# Side-chain variation in a minibinder against an actinomycete pyridoxamine 5'-phosphate oxidase domain protein

The target was a pyridoxamine 5'-phosphate oxidase N-terminal domain-containing protein from Actinomycetes: MPDMDEDEARRRFMAARVARLATVDTEGRPHLVPVVFARHGAEVVTAVDWKPKRSPRLKRLRNIAAHPAVCLLVDAYDEDWDRLWWVRADGRARILPPDAPEPRVREEYAAVLAVLREKYAPYRQRPPGGPVIAITVHRWHGWRAAPGADPTG

The starting design was a 93-residue minibinder: SNDFSDDADDNAELSPEQARNLRAILRLILYFLKQQGAPQALIDEVKRLLKETKGSRSMRKHRGARKFLRDFVDKYGSDDDSAGSWDDVRRAQ

This is the structural model for those sequences.
């Protein structure tokens, strides 16, 4: 498998707008959802939508509390398969609730919200009101199609 | 019991990450309950669980919180977490 170097993998990942977040439920079943995200230092951060009239979105949070190991995937599909690539980030997730009593946690939450609002115009108009998930990435895996695949000649 | 049961060894500890995330969810639940005007007894229960788990990674001190979270998610949780951040993106457009 042609490996993308880590700096290129990180750059392509962070330039993307949507990733797929994988968590594992308490019975070992996979759970996969699309997320928007931003870079915060060495972490990838994402917000959880908070809708008071719906059931709380607790399943991914319970998964993370039981099994903080998570994975994010970004990919690019093109009909020219020489242009395909994907990047996977393997990491560990922590949950930042809104309105925490500790000043240091409130400051961290605000900082994470700021980078999300910088990247996404809808969040500048209405900030997310729920928790954020901060993911410390310990491994980047990138793949890209090899240009000029070996011709038979 | 099998290796994946909730019957934890008395000497078992949550990892620092697990303990932190569990308390973060309890805080989120407390925030939700106050927004919904839930009965004070339920709000006080979550406050008690937050007090009981503070500063400890002991499985024994977290047993009540883990049970409460399981029961709460079973009763009020949604299997469809796919509507999270993605749903915000769609509605903002």
């Amino acid at each position: 498998m042609p490996d993308m170097d880590e700096d290129e993998a990180r750059r392509r990942f962070m330039a993307a707008r949507v990733a797929r977040l994988a968590t594992v439920d308490t019975e070992g079943r996979p759970h996969l959802v699309p997320v928007v995200f931003a870079r915060h230092g060495a972490e990838v951060v994402t917000a959880v939508d908070w809708k008071p009239k719906r059931s709380p979105r607790l399943k991914r949070l319970r998964n993370i509390a039981a099994h903080p190991a998570v994975c994010l995937l970004v990919d690019a599909y093109d009909e020219d398969w020489d242009r395909l690539w994907w990047v996977r980030a393997d990491g560990r997730a922590r949950i930042l609730p809104p309105d925490a009593p500790e000043p240091r946690v409130r400051e961290e939450y605000a900082a994470v919200l700021a980078v999300l609002r910088e990247k996404y115009a809808p969040y500048r108009q209405r900030p997310p009101g729920g928790p954020v998930i901060a993911i410390t990435v310990h491994r980047w895996h990138g793949w890209r199609a090899a240009p000029g695949a070996d011709p038979t000649g | 019991s099998n290796d994946f049961s909730d019957d934890a060894d008395d000497n078992a500890e949550l990892s620092p990450e697990q303990a932190r995330n569990l308390r973060a969810i309890l805080r989120l639940i407390l925030y939700f309950l106050k927004q919904q005007g839930a009965p004070q007894a339920l709000i006080d229960e979550v406050k008690r669980l937050l007090k009981e788990t503070k500063g400890s990674r002991s499985m024994r001190k977290h047993r009540g919180a883990r049970k409460f979270l399981r029961d709460f998610v079973d009763k009020y949780g949604s299997d469809d977490d796919s509507a999270g951040s993605w749903d915000d993106v769609r509605r903002a457009q």

The site combined a target helix carrying L58, L61, R62, A65 and A66, a strand from R92 to I95, and proline-rich loops around W50, P98 and P131. Binder helix 1 ran across these elements, helix 3 lay against target L58, K59 and R62, and helix 4 approached target P34 and D49. All structures and outcomes were computed predictions, and binding was never measured.

## 1. D81→Q

Binder loop residue D81 grazed target R57. Predicted binding was unchanged with glutamine, and the starting sequence remained the working design. Q81 only brushed target S55, suggesting that neither side chain contributed much.

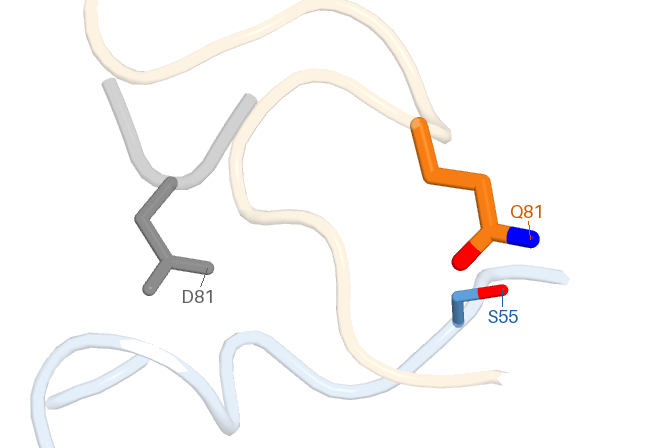
D81→Q near target S55, with the old side chain in gray (overlaid on the new pose), the new one in orange and the target in blue. Dashes in these pictures mark polar contacts in a single prediction; a bond that most other predictions lack is treated as absent in the text.

## 2. D79→L

In the same loop, D79 made marginal contact with target H31 and K59. Leucine was predicted to be tolerated, without benefit. It skimmed the same residues while binder D80 met target R57, so the added hydrophobic surface probably stayed largely exposed.

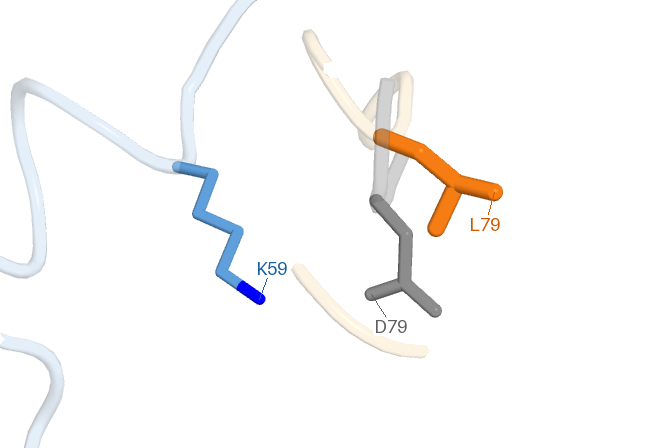
D79→L beside target K59.

## 3. S85→H

Binder S85, also in a loop, had no persistent target partner. The predicted effect of histidine was neutral. H85 rested against target V35 and hydrogen-bonded to Y123, whereas binder R27 lost contact with target P97. The gains and the loss may have offset each other.

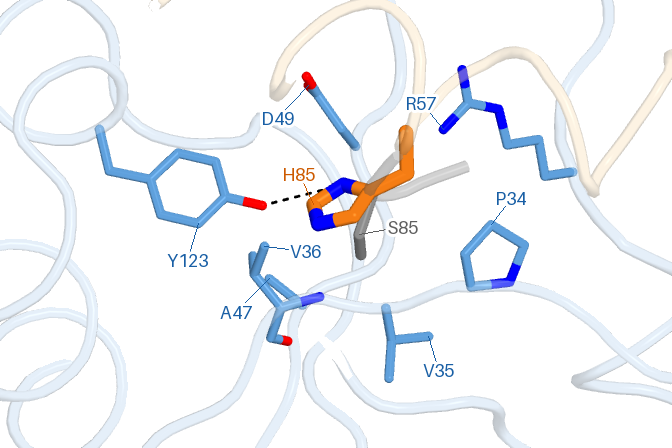
S85→H among target P34, V35, V36 and Y123.

## 4. S85→M

Methionine replaced the same unengaged serine, and predicted binding was again unchanged. M85 found no lasting contact, and binder Q36 lost its hydrogen bond to the backbone of target P52. Position 85 appeared indifferent to the side chains tried.

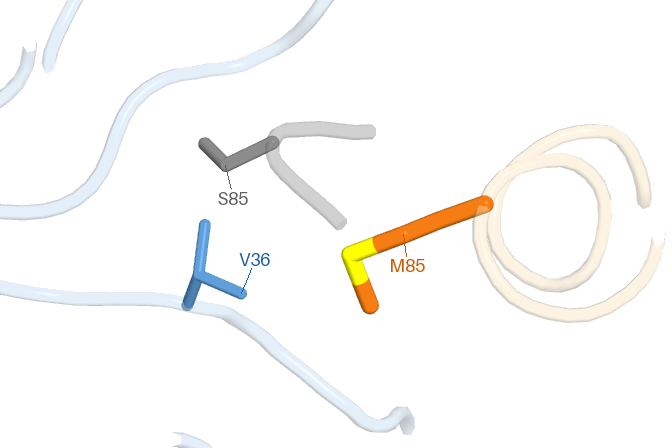
S85→M near target V36, with the old binder overlaid on the new pose.

## 5. L28→T

L28, in binder helix 1, sat against target W50, P98 and P131. Threonine was predicted to improve binding greatly, and this mutant became the working design.

T28 kept the proline contacts but no longer reached target W50, and the pose shifted. Binder F32 moved from target P56 to G130, binder G77 formed a backbone-to-backbone hydrogen bond with target L58, and binder D79 met target R57. The bond from binder Q36 to target P52 was lost. Although leucine is chemically suited to tryptophan and proline rings, it may have been too bulky here, with the shorter threonine letting the binder settle into a better overall fit.

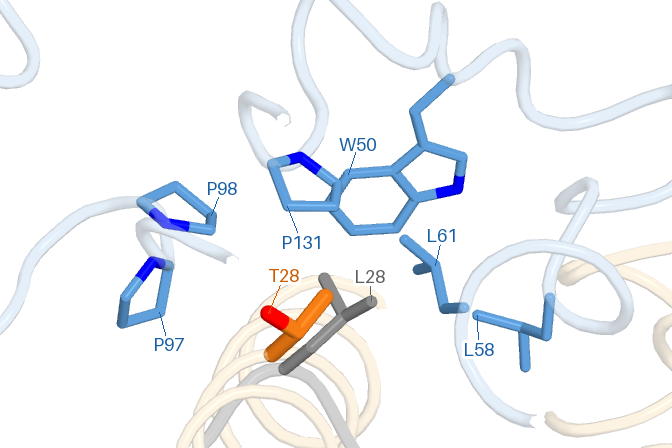
L28→T surrounded by target W50, L58, L61, P97, P98 and P131.

## 6. D87→E

In helix 4, binder D87 touched target P52 and shared a backbone hydrogen bond with it. Lengthening the acid left predicted binding unchanged. E87 only grazed target P52 and K53, while binder F4 gained target A66 and binder I29 lost target L58. The bond to P52 therefore seemed dispensable.

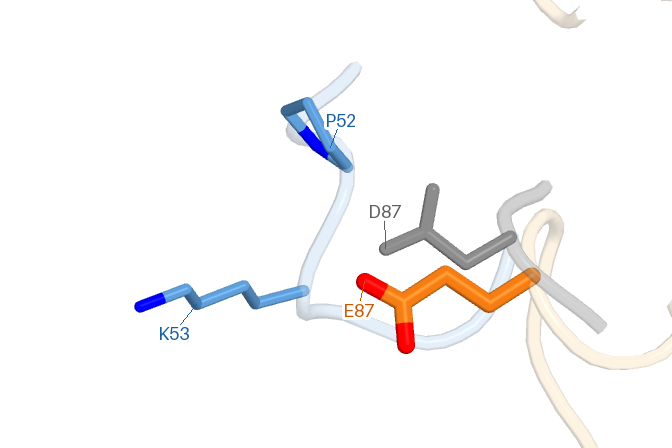
D87→E beside target P52 and K53.

## 7. G84→Q

Binder loop residue G84 lightly touched target S55 and P56. Glutamine was predicted to be tolerated but was not retained. In a shifted pose, Q84 hydrogen-bonded to the backbone of target D49, and binder F4 reached target T26 and A66. Binder R70 and G77 lost their backbone bonds to target R62 and L58, suggesting an exchange of similarly useful contacts.

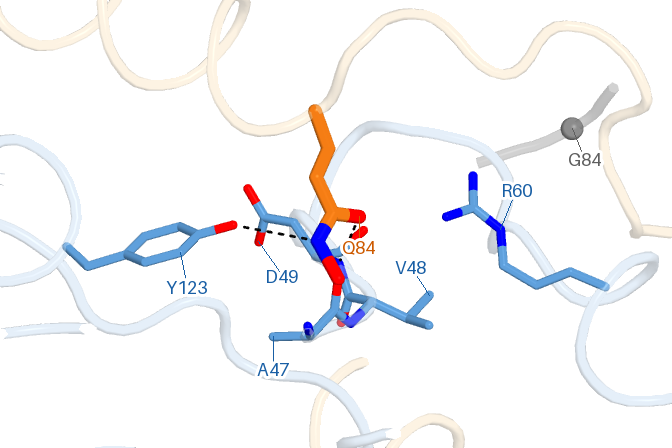
G84→Q near target A47, V48, D49, R60 and Y123, with the old binder overlaid on the new pose.

## 8. D74→W

D74, in binder helix 3, formed a salt bridge with target R62. Tryptophan made no appreciable difference to predicted binding. W74 had no stable partner, and the pose moved, bringing binder F4 to target T26 and taking binder W86 off target W50 and P56. The salt bridge was apparently not essential.

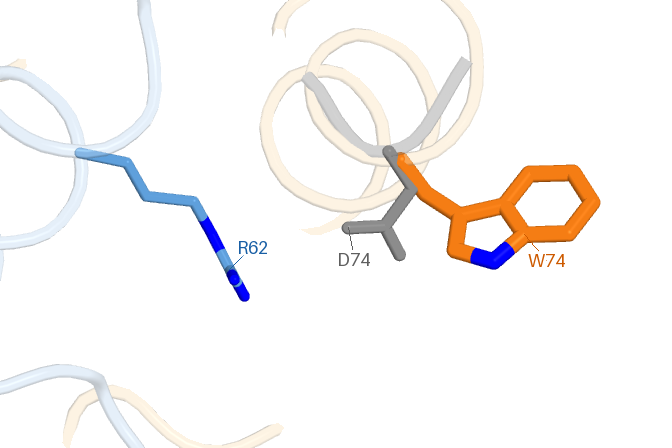
D74→W near target R62.

## 9. L22→M

Binder L22, in helix 1, just reached target A65. With methionine the predicted effect was neutral. M22 made the same glancing contact, as might be expected of a conservative edit at the edge of an interface.

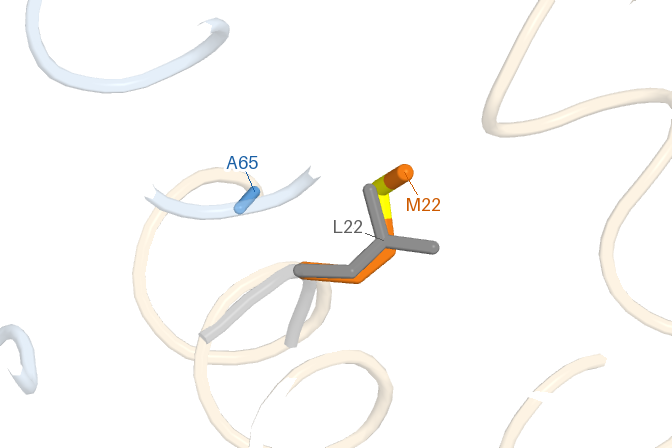
L22→M beside target A65.

## 10. Y31→R

The ring of Y31, in binder helix 1, lay against target P98 and D99. Arginine was predicted to impair binding, and the edit was discarded.

R31 kept those partners and added a salt bridge to target D99, but the pose shifted. Binder F32 slid from target G130 back to P56, and binder R70 and G77 lost their backbone bonds to target R62 and L58. A flat ring against proline may have positioned the helix better than a flexible charged chain. Even a further salt bridge, from binder D88 to target R57, did not compensate.

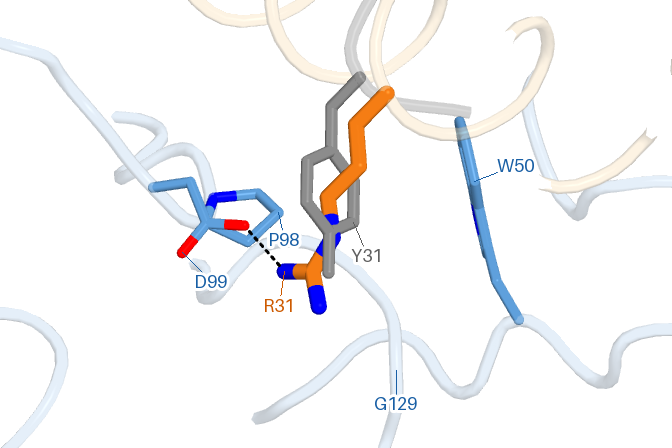
Y31→R with target W50, P98, D99 and G129.

## 11. Y31→F

Phenylalanine removed only the hydroxyl from the tyrosine facing target P98 and D99. This edit was predicted to be tolerated, and the working design kept Y31. F31 preserved the same contacts. Together with the arginine mutant, this suggested that the aromatic ring was the useful feature.

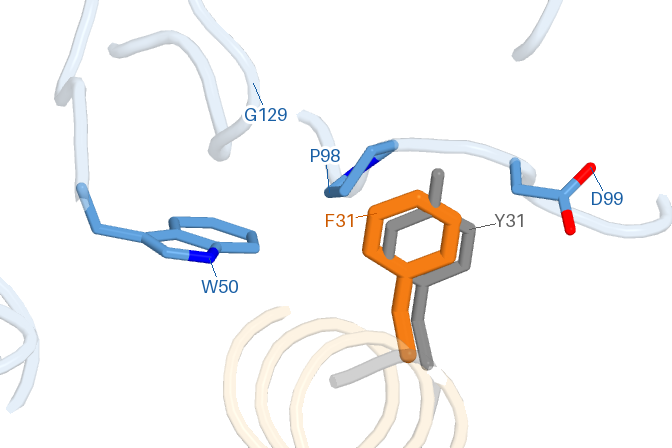
Y31→F with target W50, P98, D99 and G129.

## 12. N21→S

N21, in binder helix 1, contacted target A65, R94 and I95 and hydrogen-bonded to the backbone of A93 and I95. Predicted binding was reduced with serine. S21 retained only target A65, and binder W86 lost target W50. An asparagine amide can both donate and accept hydrogen bonds along a strand edge, and serine was probably too short to reach it.

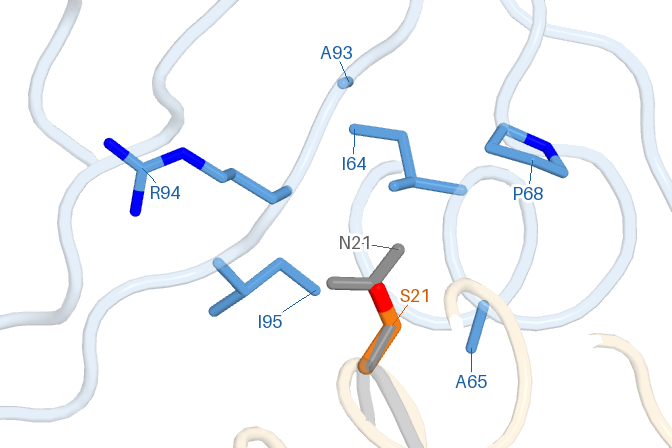
N21→S facing target A65, A93, R94 and I95.

## 13. D74→P

Proline replaced the helix 3 aspartate that paired with target R62. Predicted binding was unchanged. P74 made no sustained contact, binder L69 and R70 lost interactions with target R62, and binder F32 gained target P56. Proline often disrupts helices, and the contacts did not explain its tolerance here.

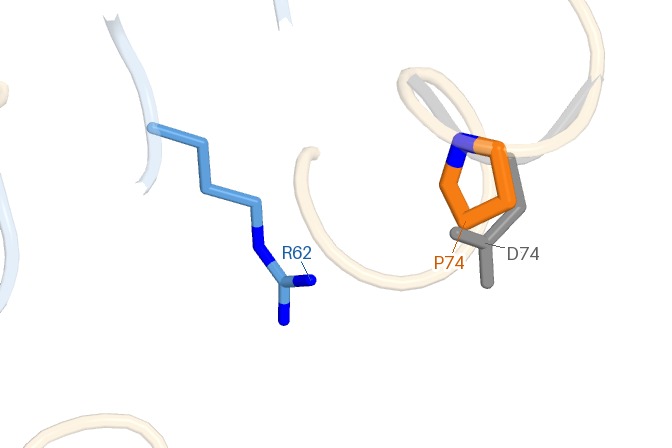
D74→P near target R62.

## 14. R70→E

Binder R70, in helix 3, hydrogen-bonded through its backbone to target R62. Reversing its charge had a neutral predicted effect. In a shifted pose, E70 lay against target R62 and formed a salt bridge with it, while binder D74 lost its own. The arginine seemed to have traded acidic partners without net gain.

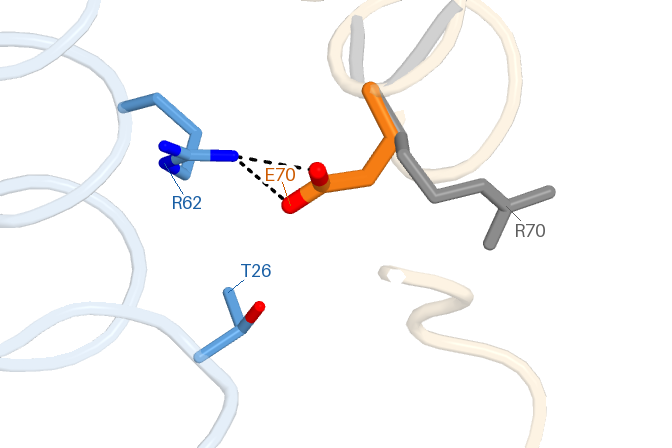
R70→E with target T26 and R62.

## 15. D74→A

Alanine removed the carboxylate through which binder D74 engaged target R62, and was predicted to be tolerated. A74 had no lasting partner, and binder R70 and D79 lost hydrogen bonds, while binder F4 settled against target T26, A65 and A66. As with tryptophan and proline, the result implied that this side chain mattered little.

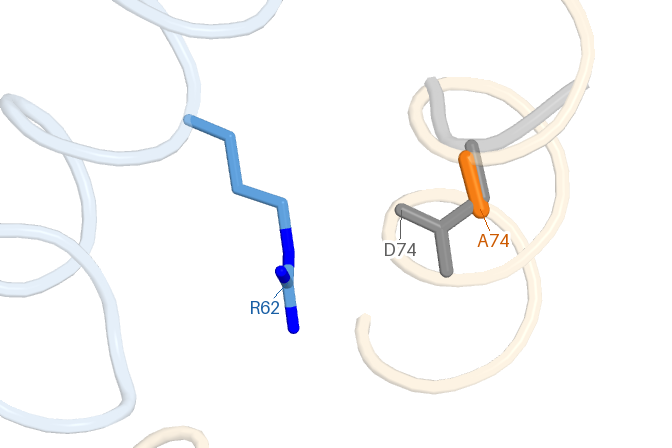
D74→A near target R62.

## 16. D3→I

D3, in the binder's N-terminal loop, made no consistent contact with the target. Isoleucine was predicted to be advantageous, and the edit joined L28→T in the working design.

I3 rested on target A66. Binder N2 now touched target T26 and hydrogen-bonded to its backbone, and binder F4 contacted target R62, which binder L69 released. A branched hydrocarbon suits an alanine methyl group better than a hydrated carboxylate does, and it plausibly anchored the terminus so that its neighbours could engage.

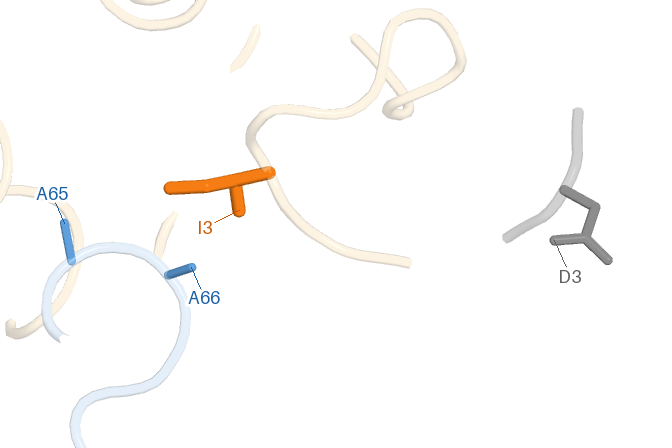
D3→I beside target A65 and A66, with the old binder overlaid on the new pose.

## 17. T28→L

This mutant restored leucine where binder T28 touched target P98 and P131. The predicted effect was negative, so threonine stayed. L28 regained target W50, but binder I29 lost target L58 and binder F32 lost target G130. This supported the inference that extra bulk at position 28 came at the expense of neighbouring contacts.

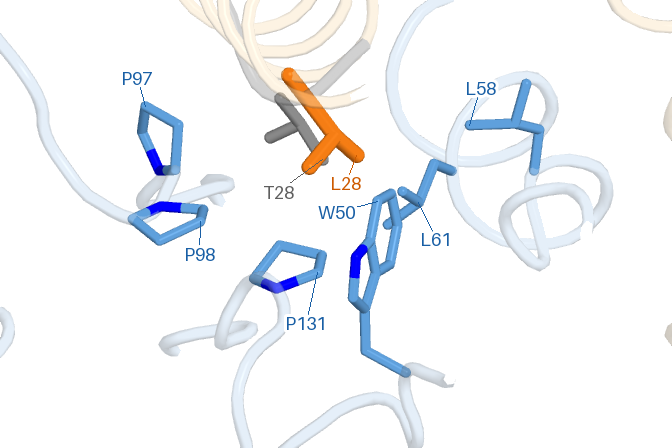
T28→L surrounded by target W50, L58, L61, P97, P98 and P131.

## The final design and the preferences of the site

The best design overall carried D3→I/L28→T. Its interface was modelled with confidence, and its predicted binding was greatly improved over the start.

Its sequence was: SNIFSDDADDNAELSPEQARNLRAILRTILYFLKQQGAPQALIDEVKRLLKETKGSRSMRKHRGARKFLRDFVDKYGSDDDSAGSWDDVRRAQ

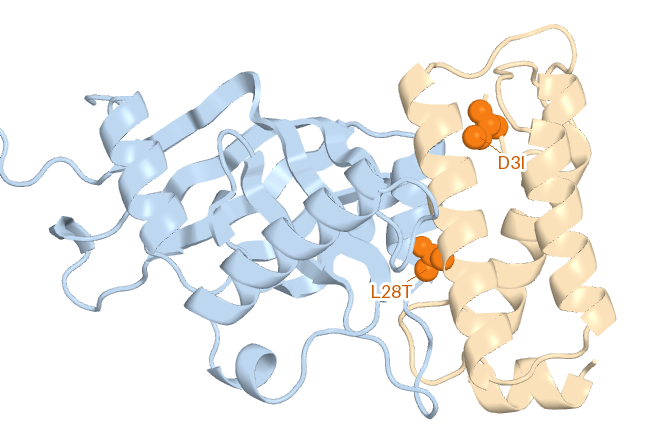
The final complex, with the target in pale blue, the binder in pale orange and the side chains of D3→I/L28→T as orange spheres.

The predictions favored an interface built on binder helix 1. Its preferred residues were asparagine at position 21 to bond with the backbone of target A93 and I95, compact threonine at 28 against target P98 and P131, and an aromatic ring at 31 over target P98. A hydrophobic residue at binder position 3 extended the interface at target A66. Binder I25, I29, F32, F72 and V73 covered the nonpolar surface around target W50, L58, L61 and I95, while binder E17 and R27 paired with target R92 and E102, although none of these positions was varied.

The predictions disfavored serine at binder position 21, leucine at 28 and arginine at 31, even though the last two each added a direct interaction. Edits at positions 22, 70, 74, 79, 81, 84, 85 and 87 were tolerated but offered no predicted gain. Overall, the models favored side chains that fitted the target and preserved their neighbours' contacts over those that merely added bulk or a charge pair.